The target is a HutD family protein from Kineosporia.

Target sequence: MRLLDPATVTPVPWRNRAGLTRELWNEGPVRISLADLTADAPFSELPGIDRLFVLLSGSITLDGQALEPGGQMRFGGERPVTAVVHRPGRALNLMIHRGHGSGDITISEKAPAEADFVVVLGENRFAGIRLTPANR

Starting nanobody, numbered sequentially like the target: QVQLVESGGGLVQAGGSLRLSCGASGTISSDIFMGWYRQASGKQRELVASIIMFLGPYYADSVKGRFTISRDNAKNTVYLQMNSLKPEDTAVYYCKAIVFIGGRRYKYWGQGTQVTVSS

This is the structural model for those sequences.
């Protein structure tokens, strides 16, 4: 089991002060981060990146789509996306260079044994991340 | 404790080839990432090539088509085949490994091997 524990990661404030980011993994073609969302803000554009956004707490509208905890959105990183924050919250981000695979995120109350990474969320919650290689 | 030892560096003329090796010592219960980085004089260290578990090889744009990363799990060794070398490939090349032991993440760097490509 490969644990990614946000408690061991120093958060980095956004330049606009609308949130904080904890970088949990940034190696090869894969980035995983946990964001605290406190105010409306545009997302950074990440050309050539496929992105999966999972809301864990709070309430936001992401480019016109309302999300509640457990809600997910997939989008190309070049897409200009703005978050509207109705209640401050946290989100998990999985970013993969296009063509180098894909990923899925599942939230559970038990650490999933078959995940490639397990994010410790606290309060008996875990996020299992599964990576699938390209050409599968 | 894991130790990484790079080898295969040296002086080569432009257009030549070199093969770097990175051997890992110690018992590893699991690893997820092995990769090569390079640092030219006065520049930041940059990723050259990597292998992450279950994903195919990943290459920096500057080396695609010229460099090939491969891994021998039985020997805990990763290789970097460098073909069509250019003077701009001159750098110290470092191996990096990321392993999980008891669920915790550990990162290891080798000491580096110099690659010099003359024109």

All structures and binding effects described here are computed, not measured.

Q: Does P57A/F100P strengthen binding over the starting design, the first baseline?

A: No, predicted binding is far weaker, and the mutant cannot be reliably placed on the target. Binder Pro57 only grazed target His100, whereas binder Phe100 lay against target Arg2, Leu4, Trp25 and Phe117. Losing that ring is the likelier cause, though neither substitution is isolated.

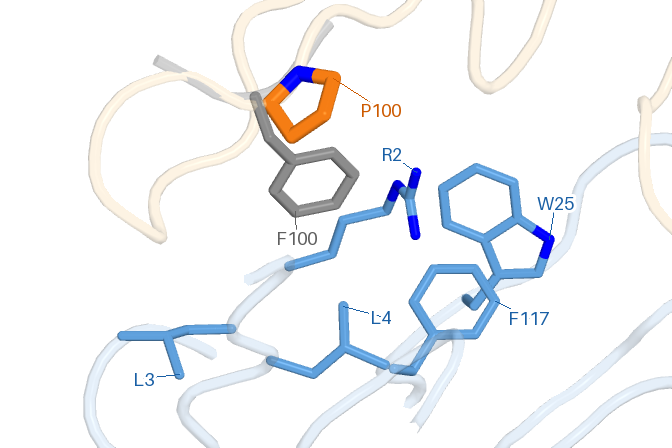
F100P overlaid on the baseline pose near Arg2, Leu4, Trp25 and Phe117, with the old side chain gray, the new orange and target residues blue. The close-ups each come from a single predicted structure, whose polar contacts are dashed; the description keeps to bonds found in a majority of the models.

Q: How does S30D/L55I compare with the baseline?

A: It probably matches the baseline, which stays. In CDR1, Asp30 forms a salt bridge with target Arg2, where serine had no steady contact. In CDR2, Ile55 keeps target Leu131 but trades Pro133 for His100.

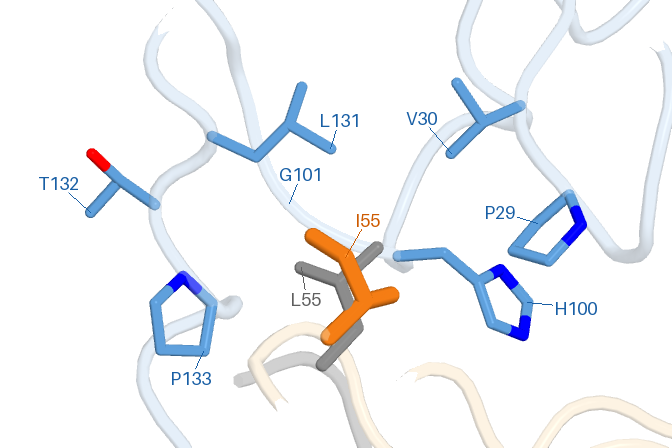
L55I near target His100, Leu131 and Pro133.

Q: Does I32M/G56N/G103S retain, exceed or fall short of the baseline's binding?

A: It is predicted to fall far short. Met32 adds target Trp25, and Asn56 hydrogen-bonds to the backbones of target His100 and Ala134. However, Ser103 loses glycine's backbone hydrogen bond with target Leu3, and binder Tyr58 loses its bond to target His97. These mixed changes do not explain so large a drop.

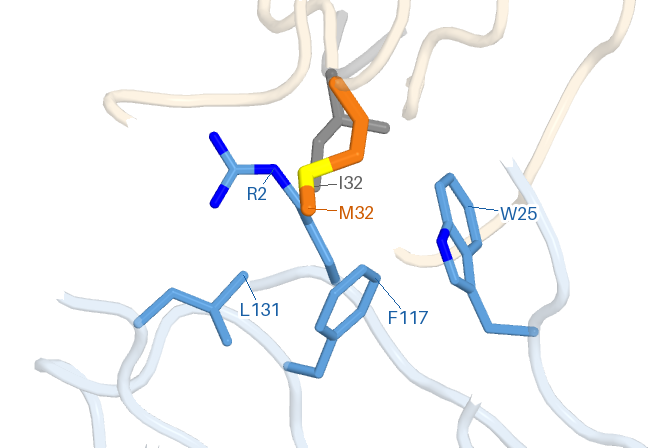
I32M near target Arg2, Trp25 and Phe117.

Q: Should F33N/F100Q be considered a downgrade?

A: Yes, a large predicted downgrade, with no dependable binding mode. Binder Phe33 rested against target Trp25 and Glu27, and Phe100 also met Trp25. Smaller polar amides probably cannot replace the nonpolar surface of these two rings.

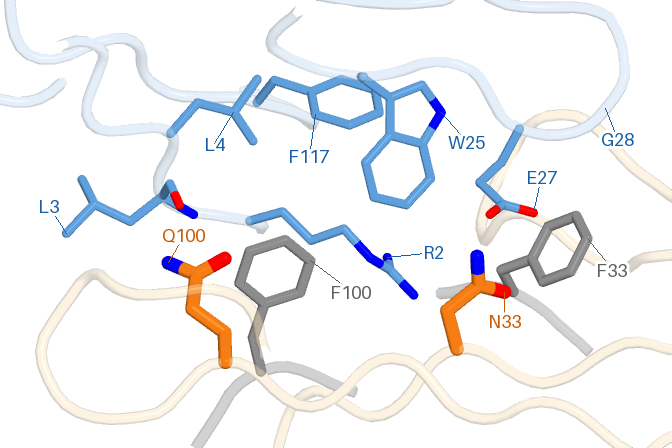
F33N and F100Q near target Leu4, Trp25, Glu27 and Phe117.

Q: Does I52V/F54N/Y58F strengthen binding?

A: Yes, predicted binding improves, and this mutant becomes the baseline. Val52 meets target Pro29, where isoleucine only brushed the surface. Position 54 shifts from target Asp116 to Pro133, while binder Met53 gains Asp116 and Phe117. Phe58 keeps tyrosine's contacts with target Gly28, Pro29, His97 and His100, minus the hydrogen bond. CDR2 may sit better overall, but no single substitution can be credited.

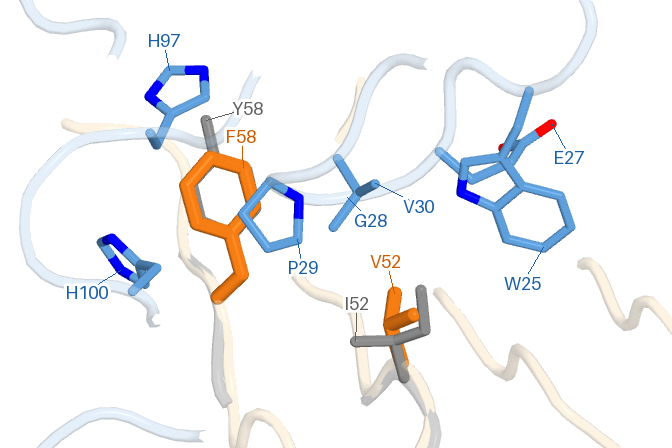
Y58F and I52V near target Pro29, Val30, His97 and His100.

Q: How does D31A/M53R compare with the baseline?

A: It probably outperforms the baseline, and both substitutions carry forward. Arg53 gives up methionine's contact with target Phe117 but forms a salt bridge with Asp116, despite the nearby positive charge of target Arg2. That pairing may help, although D31A could also contribute, even with no steady contact before or after.

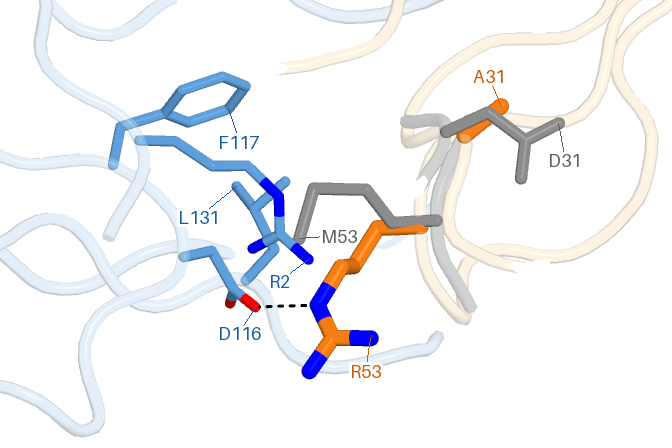
M53R and D31A near target Arg2, Asp116 and Phe117.

Q: Does I32M/L55I retain, exceed or fall short of the baseline's binding?

A: It is expected to retain it, and the baseline stays. Met32 touches the same target residues as isoleucine, and Ile55 adds target His100 alongside Leu131. Binder Arg53 loses its salt bridge while Asn54 hydrogen-bonds to target Asp116 instead, perhaps compensating.

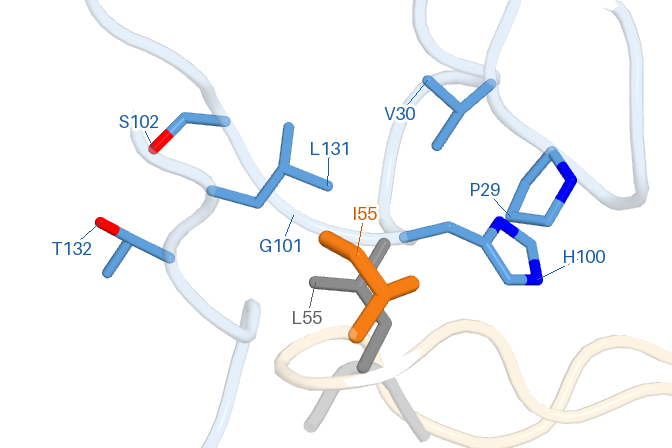
L55I near target Val30, His100 and Leu131.

Q: Should G103A be considered a downgrade?

A: Yes, a predicted downgrade. In CDR3, Ala103 touches target Leu3 but lacks glycine's backbone hydrogen bond to it, and binder Phe100 loses target Trp25. The added methyl may nudge the loop, though these contacts alone do not establish the cause.

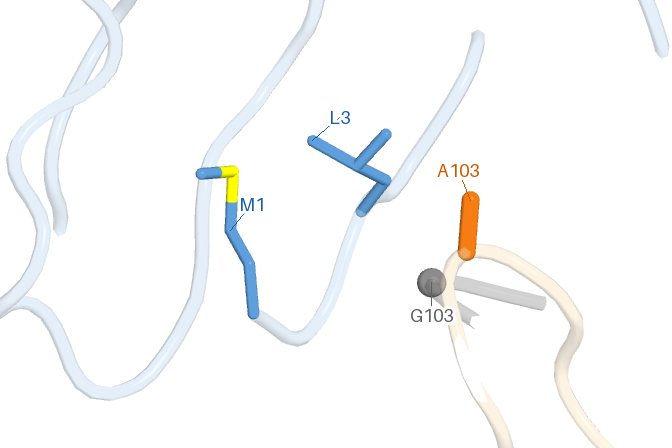
G103A near target Met1 and Leu3.

Q: Does L55A/F58V strengthen binding?

A: No, computed binding gets far weaker. Ala55 no longer reaches target Leu131, and Val58 keeps target Gly28 and Pro29 but loses both histidines. The links from binder Tyr37 to target Glu27 and from Arg53 to target Asp116 also disappear. Shrinking both side chains probably leaves this surface poorly covered.

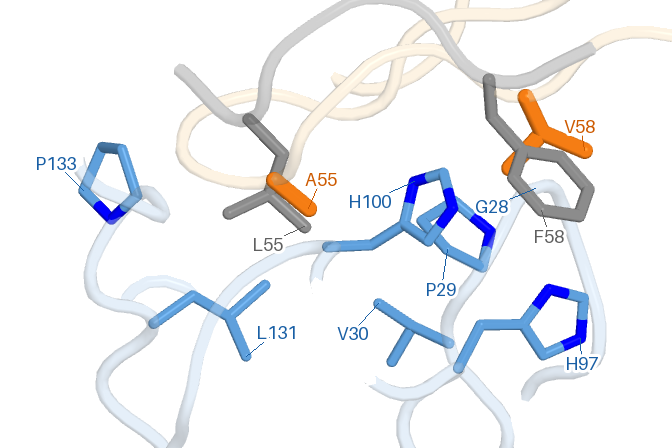
L55A and F58V near target Pro29, His97, His100 and Leu131.

Q: How does L55I/F100Q compare with the baseline?

A: It probably underperforms by a wide margin, and the modelled placement is unreliable. L55I was tolerated in two earlier mutants, so suspicion falls on F100Q, which removes the ring beside target Leu4, Trp25 and Phe117.

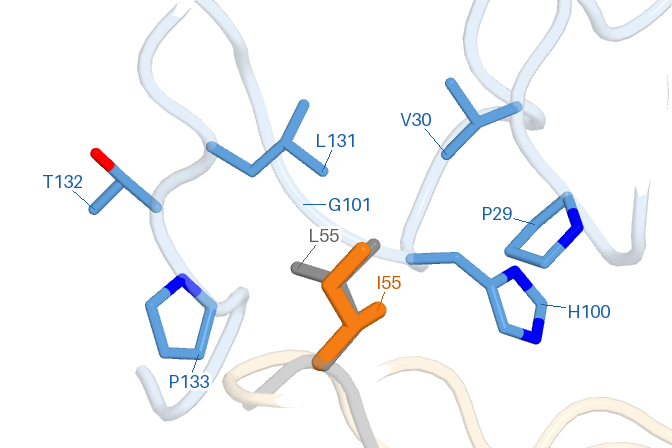
L55I overlaid on the baseline pose near target His100, Leu131 and Pro133.

Q: Does V52L retain, exceed or fall short of the baseline's binding?

A: It is predicted to exceed it and becomes the baseline. Valine met only target Pro29, while leucine also reaches Trp25 and Val30. Binder Leu55 regains target Pro133, and Arg105 gains target Trp25. Leucine's shape probably fills this nonpolar spot better, since the original isoleucine, though equally large, made only glancing contact.

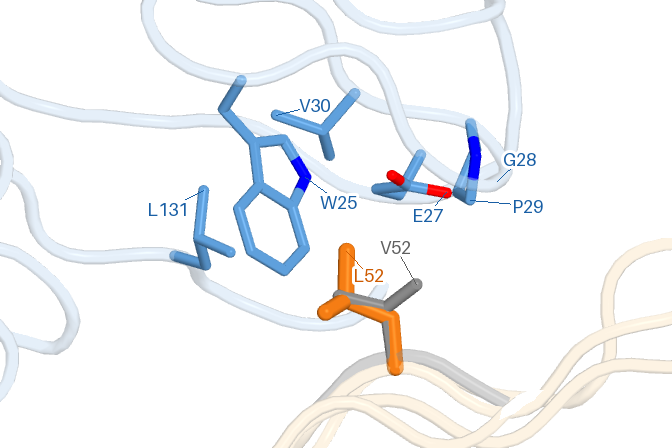
V52L near target Trp25, Pro29 and Val30.

Q: Should F58Y be considered a downgrade?

A: No, it is predicted to be a lateral move, so Phe58 stays. Both rings lie against target Gly28, Pro29, His97 and His100, and the original hydrogen bond to His97 does not return. The ring appears to matter more than the hydroxyl.

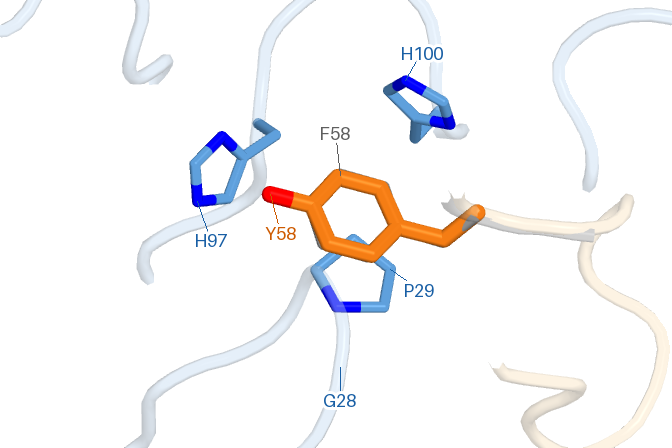
F58Y near target Gly28, Pro29, His97 and His100.

Q: Does F100E strengthen binding?

A: No, predicted binding is far weaker, with no trustworthy fit to the target. This substitution isolates binder position 100. Glutamate might pair with target Arg2, but its charge probably suits Leu4, Trp25 and Phe117 poorly. As with proline and glutamine, the aromatic surface is gone.

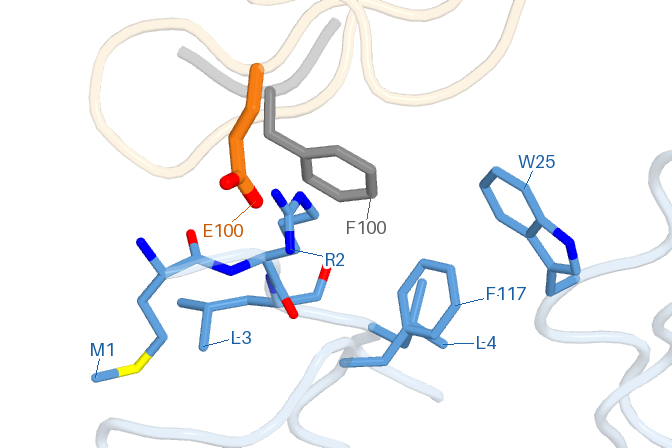
F100E overlaid on the baseline pose near target Arg2, Leu4, Trp25 and Phe117.

Q: How does I32M/G103S/Y106H compare with the baseline?

A: It probably matches the baseline, which stays. Met32 adds target Trp25, Ser103 keeps the bond with target Leu3 and adds one to Met1's backbone, and position 106 still makes no steady contact. Binder Asn54 again replaces Arg53 at target Asp116. Tolerance of I32M and G103S here implicates G56N in the earlier drop, though the baseline differs.

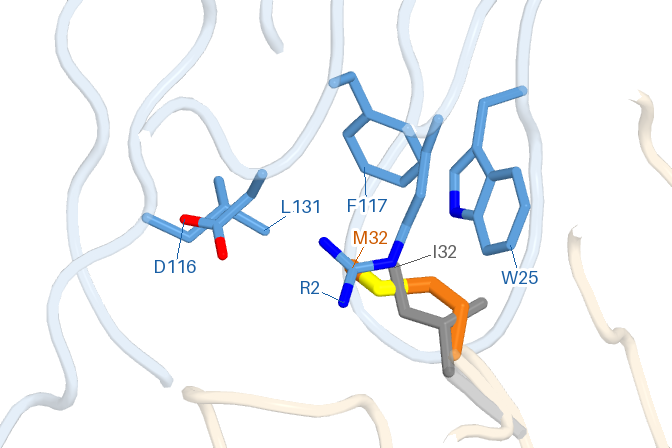
I32M near target Arg2, Trp25 and Phe117.

Q: Does M34L/F58Y/G103S retain, exceed or fall short of the baseline's binding?

A: It is expected to retain it, and the baseline stays. Position 34 has no steady contact either way, and Tyr58 keeps phenylalanine's partners. Ser103 loses the backbone bond with target Leu3, and binder Phe100 loses target Leu4 and Trp25. Similar losses accompanied G103A, so the contacts do not explain the different outcomes.

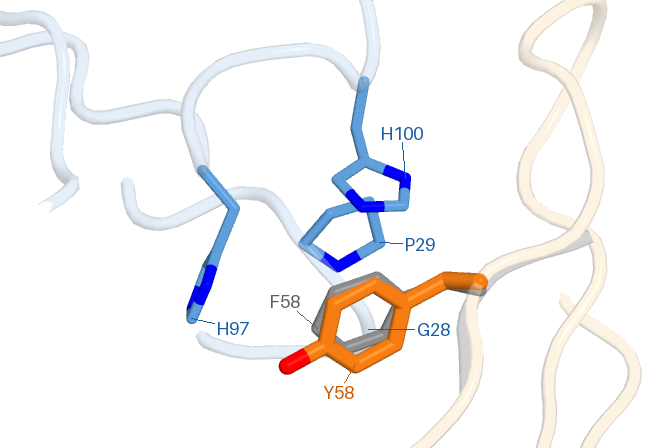
F58Y near target Gly28, Pro29, His97 and His100.

The best design overall carries D31A/I52L/M53R/F54N/Y58F and is predicted to bind far better than the starting nanobody.

Final sequence: QVQLVESGGGLVQAGGSLRLSCGASGTISSAIFMGWYRQASGKQRELVASILRNLGPFYADSVKGRFTISRDNAKNTVYLQMNSLKPEDTAVYYCKAIVFIGGRRYKYWGQGTQVTVSS

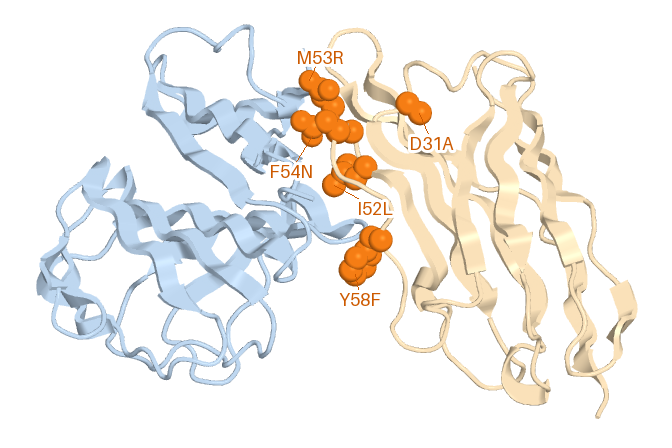
The final complex, with the target pale blue, the binder pale orange and side chains that differ from the start as orange spheres.

The predictions favor a binder that covers the target's nonpolar surface around Trp25 and Pro29. That means phenylalanine at binder position 100, leucine at 52, an aromatic ring at 58 against target His97 and His100, and leucine or isoleucine at 55 against target Leu131. Binder Phe33 and Ile98 also cover target Trp25, and position 32 accepts isoleucine or methionine.

The target's acidic residues take polar partners in the models: binder Tyr37, Lys96 and Lys107 for Glu27, and Arg53 or Asn54 for Asp116. Glycine is the safest choice at binder position 103, beside target Leu3. The predictions argue against proline, glutamine or glutamate at binder position 100, alanine at 103, shrinking 55 and 58 together and, less certainly, asparagine at 56.